# Shaping a minibinder for RimP, side chain by side chain

RimP is a bacterial maturation factor that helps assemble the small ribosomal subunit. The target here was RimP from an Omnitrophica bacterium, and its binding site combined a helix, an exposed strand edge and the neighbouring loops.

Target sequence: MVDSQRNQIKFKVQEIAKEHEAELIELKVFLSGGKYIVRCLIDYLQGGITVNVCALINKRIVSCIEESNFLDRGYTVEVNSPGLDRPLTSYKDFLRTKGRLISLWLNEPFCEKEYLEGELMRVDEDSLILNSKDEVLKIDFAKIKLGKEKIKI

Starting 66-residue minibinder: MPSFDDFDGRDFVIRMDDDLDALLEKLDEFDSSYYYEIRVTRTGDYVRVQFYDLELERWVRVILFF

Structure prediction before any mutation:
Amino acid sequence: MVDSQRNQIKFKVQEIAKEHEAELIELKVFLSGGKYIVRCLIDYLQGGITVNVCALINKRIVSCIEESNFLDRGYTVEVNSPGLDRPLTSYKDFLRTKGRLISLWLNEPFCEKEYLEGELMRVDEDSLILNSKDEVLKIDFAKIKLGKEKIKI
Amino acid sequence: MPSFDDFDGRDFVIRMDDDLDALLEKLDEFDSSYYYEIRVTRTGDYVRVQFYDLELERWVRVILFF
């Protein structure tokens, strides 16, 4: 696949996602078994995309590829949402988990701790606000190694 | 790491006419429960929907033929 074809698919997928108030987080296009795999990772800006919306987006992507003849062989389209194991490292990653319980692993100790957990209260471009055990903490992204969403049981 | 290929849940195989609304109605049967790692794969004449259902604590896989 030439880069121009991938970029055209990316643009169309971004358009379709935006029409559903969602965003394209990641796109991979590769060959597997002589067919193209178009794998899209999609979610709402605030998270929580549903199965129905993923299925509708998937159908629209297929229609777009067929109308445009972007691909010259068989293909499969995957529309996926992020899983719990996906690391949170960017502003947008954290924004999707605002209001949820998260775990943070730090590059440097914060108050003698390298691990924090709490409710994600606010996300700014260079920092986040975490409510950890009734303490409101401001953590710069530069000090965060990675985050993960945590399910409260 | 767990993946959809490590599925140990229940398969639902539904044969459908080629109709988006029927597909969406069938997917609505899987409740408004919070889901993780949704995967919708479309190829040929079928759609496979996979997700982890937090209430059931297991993977769900639905295969719809058109």

In the starting design, the binder's Ile38, Val40 and Arg42 made backbone hydrogen bonds with target Ser81, Val79 and Val77, pairing the two chains edge to edge. The binder's first helix lay against the target helix carrying Val51, Asn52 and Lys59.

All structures and effects on binding were computed predictions, not measurements. Each candidate was made from, and compared with, the best design so far, called the parent.

## 1. Met1→Glu/Leu20→Ile/Arg42→Ile

When Met1→Glu/Leu20→Ile/Arg42→Ile was introduced, predicted binding weakened. In the parent, Leu20 had rested against target Lys59 and Arg42 against target Val62, while Met1 had no lasting contact. Isoleucine branches close to the backbone and may have fitted either spot poorly, but the candidate could not be placed reliably on the target, so the cause stayed open.

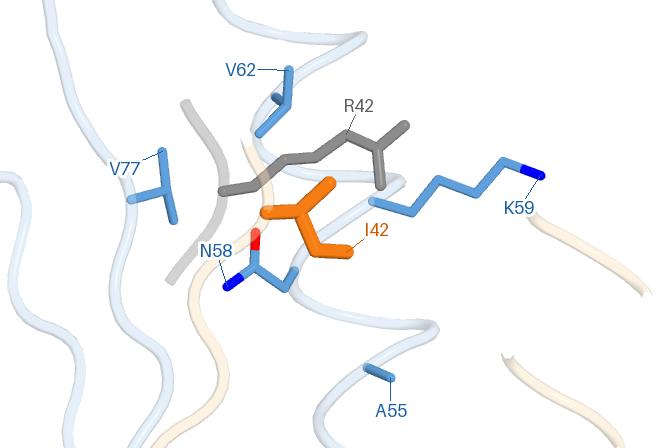
Arg42→Ile near target Lys59, Val62 and Val77, with the old side chain gray, the new one orange and target residues blue. Throughout, dashed lines are the polar contacts of just the one model drawn; the text goes by what most predictions agree on, which may be fewer bonds.

## 2. Asp28→His/Val40→Met/Arg42→Ala

In the Asp28→His/Val40→Met/Arg42→Ala candidate, the binder's modelled hold was weaker. Asp28 had hydrogen-bonded to target Asn52, and Val40 had nestled against target Cys54, Ala55 and Asn58. Methionine might have crowded that space, and alanine offered less reach toward target Val62, but no dependable complex emerged to check either idea.

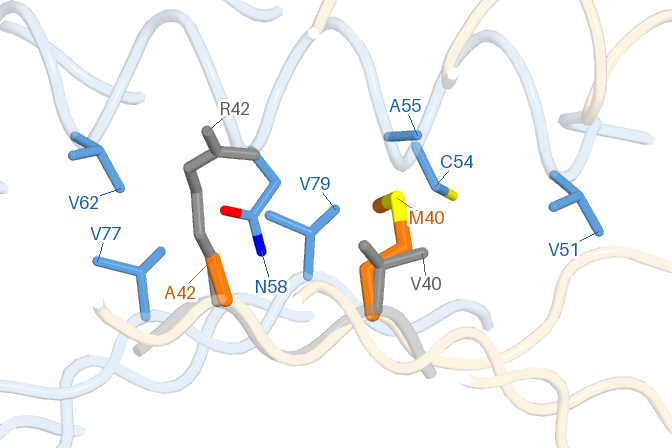
Val40→Met and Arg42→Ala, overlaid on the parent's pose, near target Cys54, Ala55, Asn58 and Val62.

## 3. Arg42→Tyr

Swapping in Arg42→Tyr gave a far stronger predicted binder, which became the parent. On the binder's second strand, tyrosine kept arginine's backbone bond to target Val77 and its contact with Val62, and also reached target Tyr75. An aromatic ring plausibly suited these largely nonpolar neighbours better than a flexible, charged chain.

Hydrogen bonds also appeared farther away, from binder Leu24, Tyr35 and Glu37 to target Asn52, Val51 and Leu84 respectively, although binder Thr43 eased away from target Thr76.

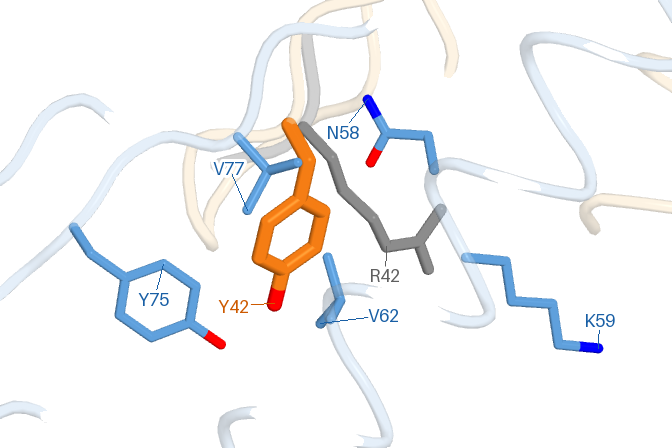
Arg42→Tyr with target Val62, Tyr75 and Val77.

## 4. Arg39→Ser

Incorporating Arg39→Ser reduced predicted affinity. Arginine, on the second strand, had lain against target Asn80, whereas serine hydrogen-bonded to it. Meanwhile, binder Tyr35 lost its bond to the backbone of target Val51, and binder Ile38 lost touch with target Ile49. These indirect losses may have mattered more than the local exchange.

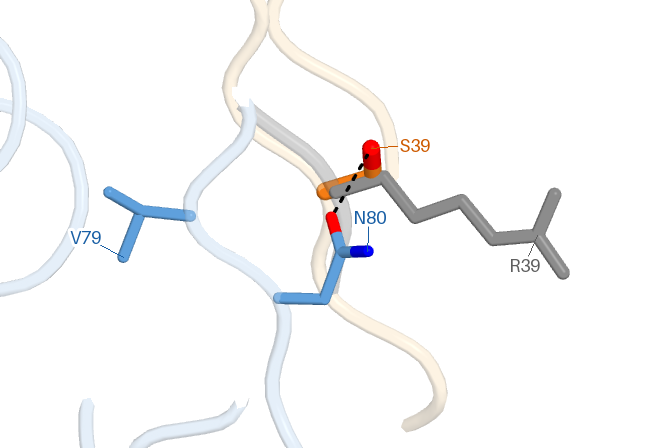
Arg39→Ser beside target Val79 and Asn80.

## 5. Asp28→Glu/Glu37→Asp/Tyr42→Arg

When Asp28→Glu/Glu37→Asp/Tyr42→Arg entered the parent, computed binding weakened sharply. The longer Glu28 only grazed target Asn52 instead of hydrogen-bonding to it, while Asp37 preserved its predecessor's contacts. Arg42 gave up target Tyr75, and the bonds that binder Leu24 and Tyr35 had gained disappeared. Given candidate 3, the return to arginine probably explained much of the drop.

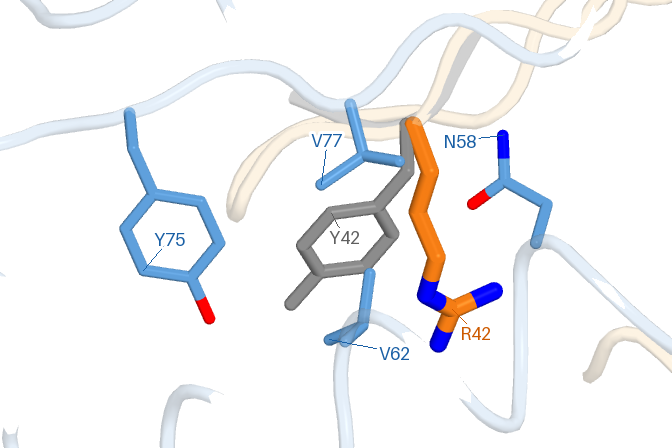
Tyr42→Arg with target Val62, Tyr75 and Val77.

## 6. Glu25→Asp/Ser32→Pro/Phe65→Tyr

With Glu25→Asp/Ser32→Pro/Phe65→Tyr, the predicted hold was stronger, and all three replacements passed into the new parent. In a binder loop, Ser32 had only brushed target Thr50, but proline settled against it. Positions 25 and 65 had no consistent target contact before or after. Proline adds nonpolar surface and restricts the backbone, making it a plausible contributor, though it was not tested alone.

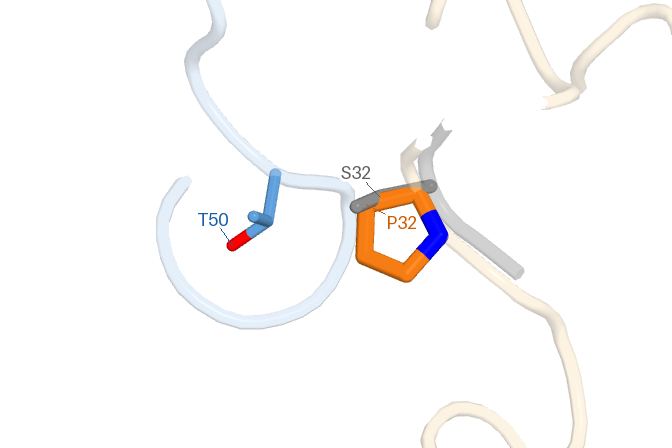
Ser32→Pro next to target Thr50.

## 7. Tyr42→Phe

Swapping in Tyr42→Phe left a weaker predicted binder. Phenylalanine retained the contact with target Val62 and the backbone bond to Val77, but leaned on target Asn58 and Lys59 instead of Tyr75. Only a hydroxyl had been removed, which suggested that an aromatic ring alone did not supply tyrosine's full benefit.

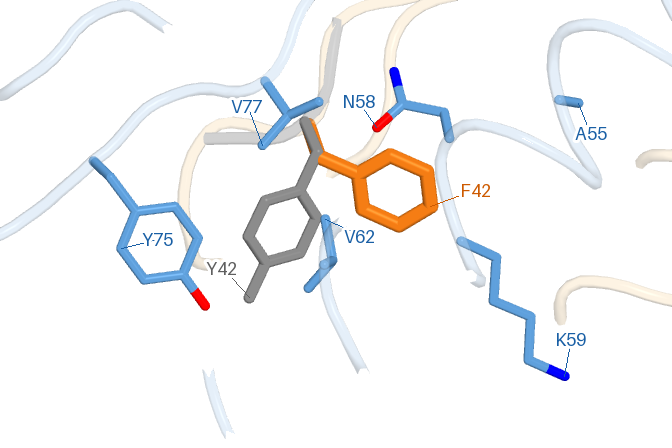
Tyr42→Phe among target Asn58, Lys59, Val62 and Tyr75.

## 8. Leu27→Ile/Thr43→Asn/Leu54→His

Incorporating Leu27→Ile/Thr43→Asn/Leu54→His greatly reduced expected affinity. In the parent, Leu27 on the first helix had pressed against target Val51 and Asn52, and Leu54 in a loop had met target Ile151. Thr43 had only skimmed the target. Disturbing either leucine could have spoiled the fit, but the candidate's position was too uncertain to tell.

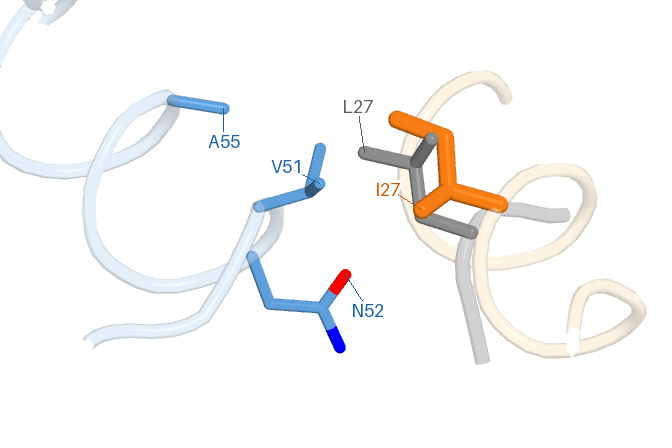
Leu27→Ile near target Val51, Asn52 and Ala55.

## 9. Leu27→Arg

When Leu27→Arg was introduced alone, predicted binding became far weaker. No trustworthy arrangement of the two chains remained. Because leucine had covered the nonpolar side chain of target Val51, a likely explanation was that a long, charged residue could not be accommodated where the helices met.

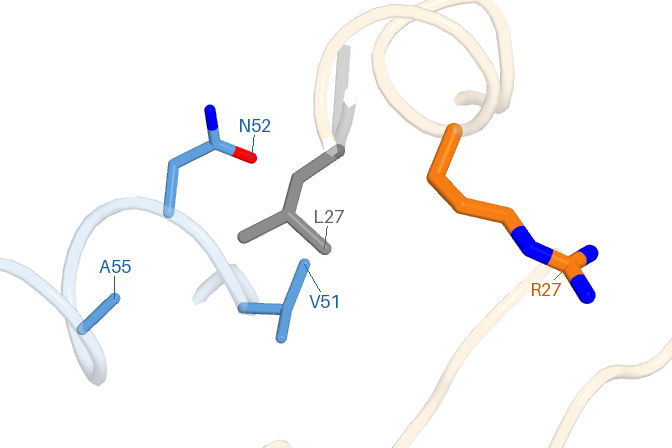
Leu27→Arg, overlaid on the parent's pose, near target Val51, Asn52 and Ala55.

## 10. Leu27→Tyr/Arg39→Val/Leu54→Ile

In the Leu27→Tyr/Arg39→Val/Leu54→Ile candidate, the modelled hold was much weaker. The original residues had touched target Val51 and Asn52, Asn80, and Ile151 respectively, and the new contacts could not be established. Tyrosine may have been too bulky at position 27. Every candidate lacking that leucine fared badly, although only the arginine replacement isolated its role.

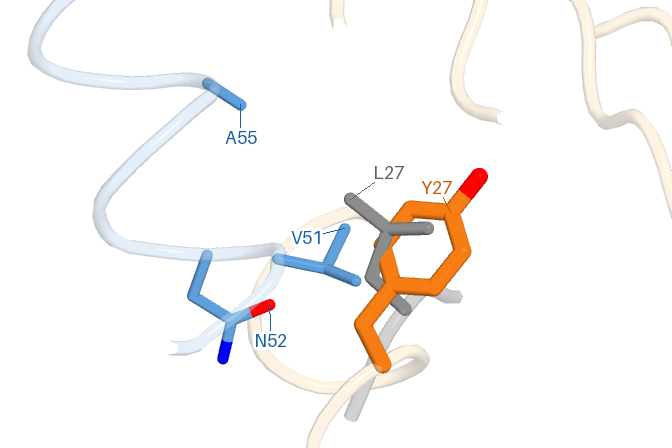
Leu27→Tyr near target Val51, Asn52 and Ala55.

## 11. Arg39→Ser

Swapping Arg39→Ser into the current parent left an about equally good predicted binder, and the parent was kept. Serine again traded arginine's contact with target Asn80 for a hydrogen bond. Unlike in candidate 4, binder Tyr35 and Ile38 kept their contacts, perhaps because the replacements from candidate 6 had steadied the loop.

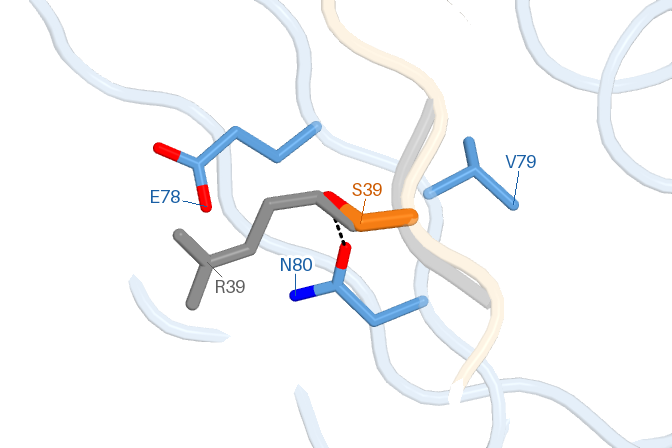
Arg39→Ser beside target Glu78, Val79 and Asn80.

## 12. Leu20→Met/Glu37→Lys/Val40→Ala

Incorporating Leu20→Met/Glu37→Lys/Val40→Ala cut computed affinity steeply. The replacements altered the side chain facing target Lys59, reversed a charge beside target Gly83 and Leu84, and shrank the residue against target Cys54 and Ala55. Alanine may have left a central gap, but without a credible complex or separate tests, that remained conjecture.

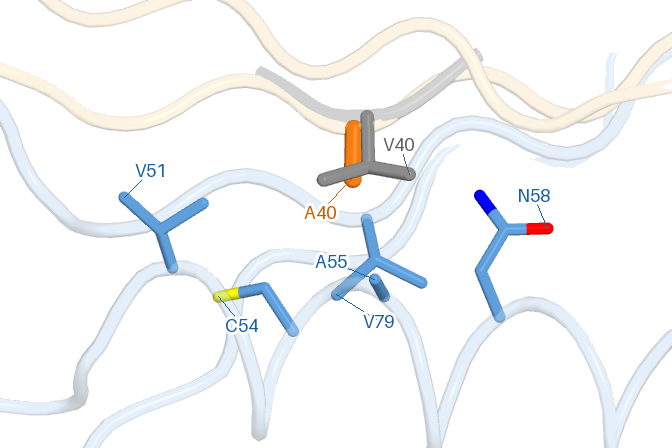
Val40→Ala with target Cys54, Ala55, Asn58 and Val79.

## 13. Leu24→Phe/Glu37→Gln/Ile38→Val

When Leu24→Phe/Glu37→Gln/Ile38→Val was introduced, modelled binding weakened greatly. Phe24 still touched target Leu56 and gained Ala55, but lost leucine's contact and backbone hydrogen bond with Asn52. Gln37 no longer bonded to the backbone of target Leu84.

Val38, one carbon smaller than isoleucine, kept its backbone bonds to target Ser81 but no longer fitted snugly against Ile49, Thr50 or Ser81. Binder Tyr42 also parted from target Tyr75. Preserving the backbone pairing was apparently not enough.

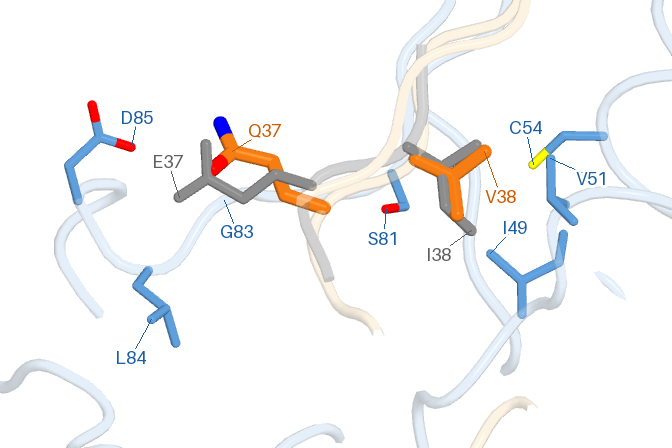
Ile38→Val and Glu37→Gln with target Ile49, Val51, Cys54, Ser81 and Leu84.

## 14. Arg39→Thr

In the Arg39→Thr candidate, the predicted hold was essentially unchanged, so arginine stayed. Like serine, threonine hydrogen-bonded to target Asn80, perhaps compensating for the lost contact surface. Binder Glu37 came close to the similarly charged target Asp85, with no evident net penalty.

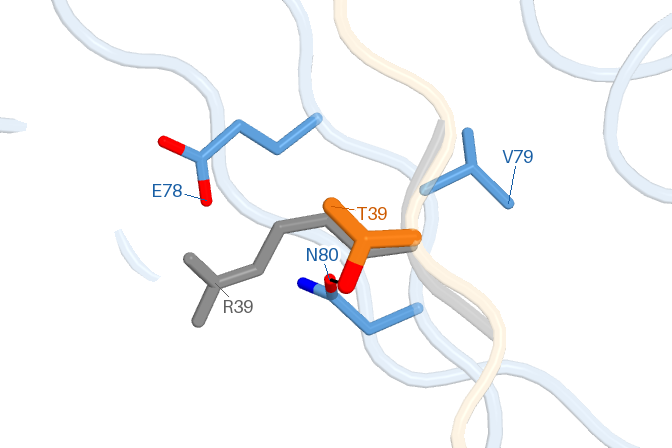
Arg39→Thr beside target Glu78, Val79 and Asn80.

## 15. Thr43→Gln

Swapping in Thr43→Gln produced a weaker predicted binder. Threonine, on the second strand, had made glancing contact with target Lys35, Tyr75 and Thr76. Glutamine brushed only Lys35 and Thr76, and the neighbouring binder Tyr42 lost target Tyr75. These small shifts did not clearly explain the result.

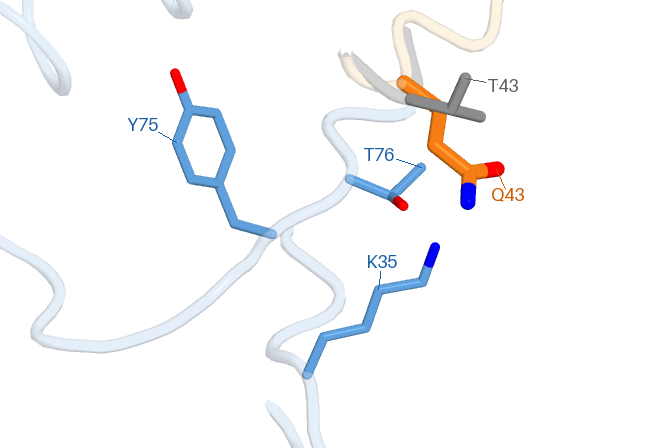
Thr43→Gln near target Lys35, Tyr75 and Thr76.

## 16. Leu20→Phe/Tyr36→Arg/Gly44→Ser

Incorporating Leu20→Phe/Tyr36→Arg/Gly44→Ser boosted predicted affinity, and all three were kept. Where Leu20 had met only target Lys59, the broader Phe20 also covered Ala55 and Leu56. In the binder loop, Arg36 retained tyrosine's contact with target Leu84 and formed a salt bridge with Glu149, despite lying against the positively charged target Arg100. Position 44 had no stable target contact either way.

Elsewhere, binder Glu37 settled against target Leu84, binder Thr41 left target Glu78, and binder Tyr42 exchanged target Tyr75 for Asn58 and Lys59. Wider helix coverage and the salt bridge were both plausible sources of the gain, but neither was isolated.

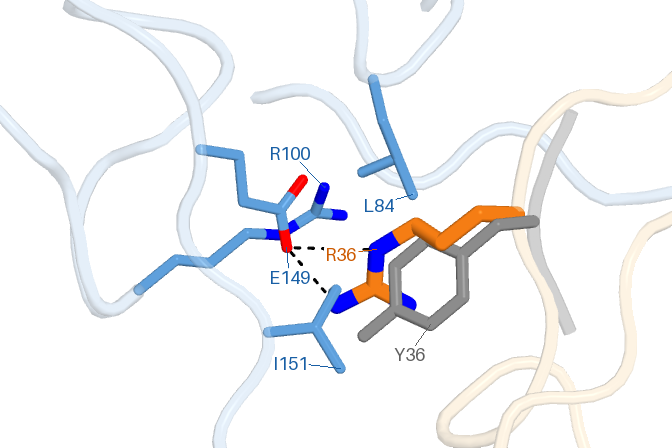
Tyr36→Arg with target Leu84, Arg100, Glu149 and Ile151.

## The resulting design

Candidate 16 was the best overall, with a confidently modelled interface and far stronger predicted binding than the start. It carried Leu20→Phe/Glu25→Asp/Ser32→Pro/Tyr36→Arg/Arg42→Tyr/Gly44→Ser/Phe65→Tyr.

Final sequence: MPSFDDFDGRDFVIRMDDDFDALLDKLDEFDPSYYREIRVTYTSDYVRVQFYDLELERWVRVILYF

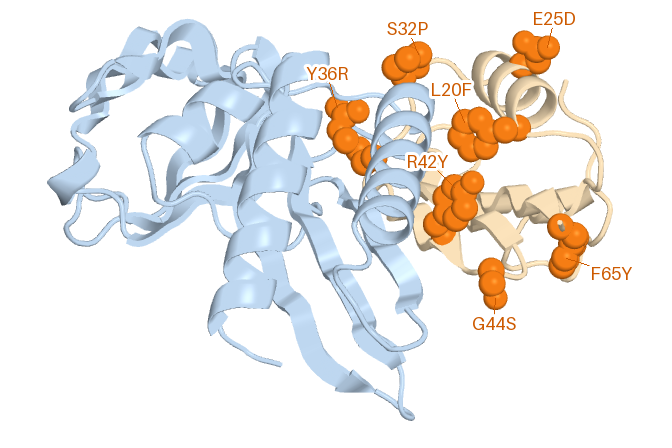
The final complex, with the target pale blue, the binder pale orange and side chains that differ from the start as orange spheres.

## What RimP wants from a binder

The predictions favored backbone pairing with target Val77, Val79 and Ser81, supported by well-fitted side chains: isoleucine at binder position 38, valine at 40 and tyrosine at 42. Tyrosine beat both arginine and phenylalanine in single replacements, although its contact with target Tyr75 was dispensable in the best design.

Against the target helix, they favored binder Leu24 and Leu27, with Asp28 bonding to target Asn52. A broad aromatic at binder position 20, proline at 32 and an arginine at 36 facing target Glu149 each belonged to a successful combination. Position 39 accepted small hydroxyl side chains in a later parent, without gain.

Above all, the predictions argued against arginine at binder positions 27 and 42. With less certainty, since the replacements came in groups, they also argued against otherwise reshaping Leu27, shortening Ile38 or resizing Val40.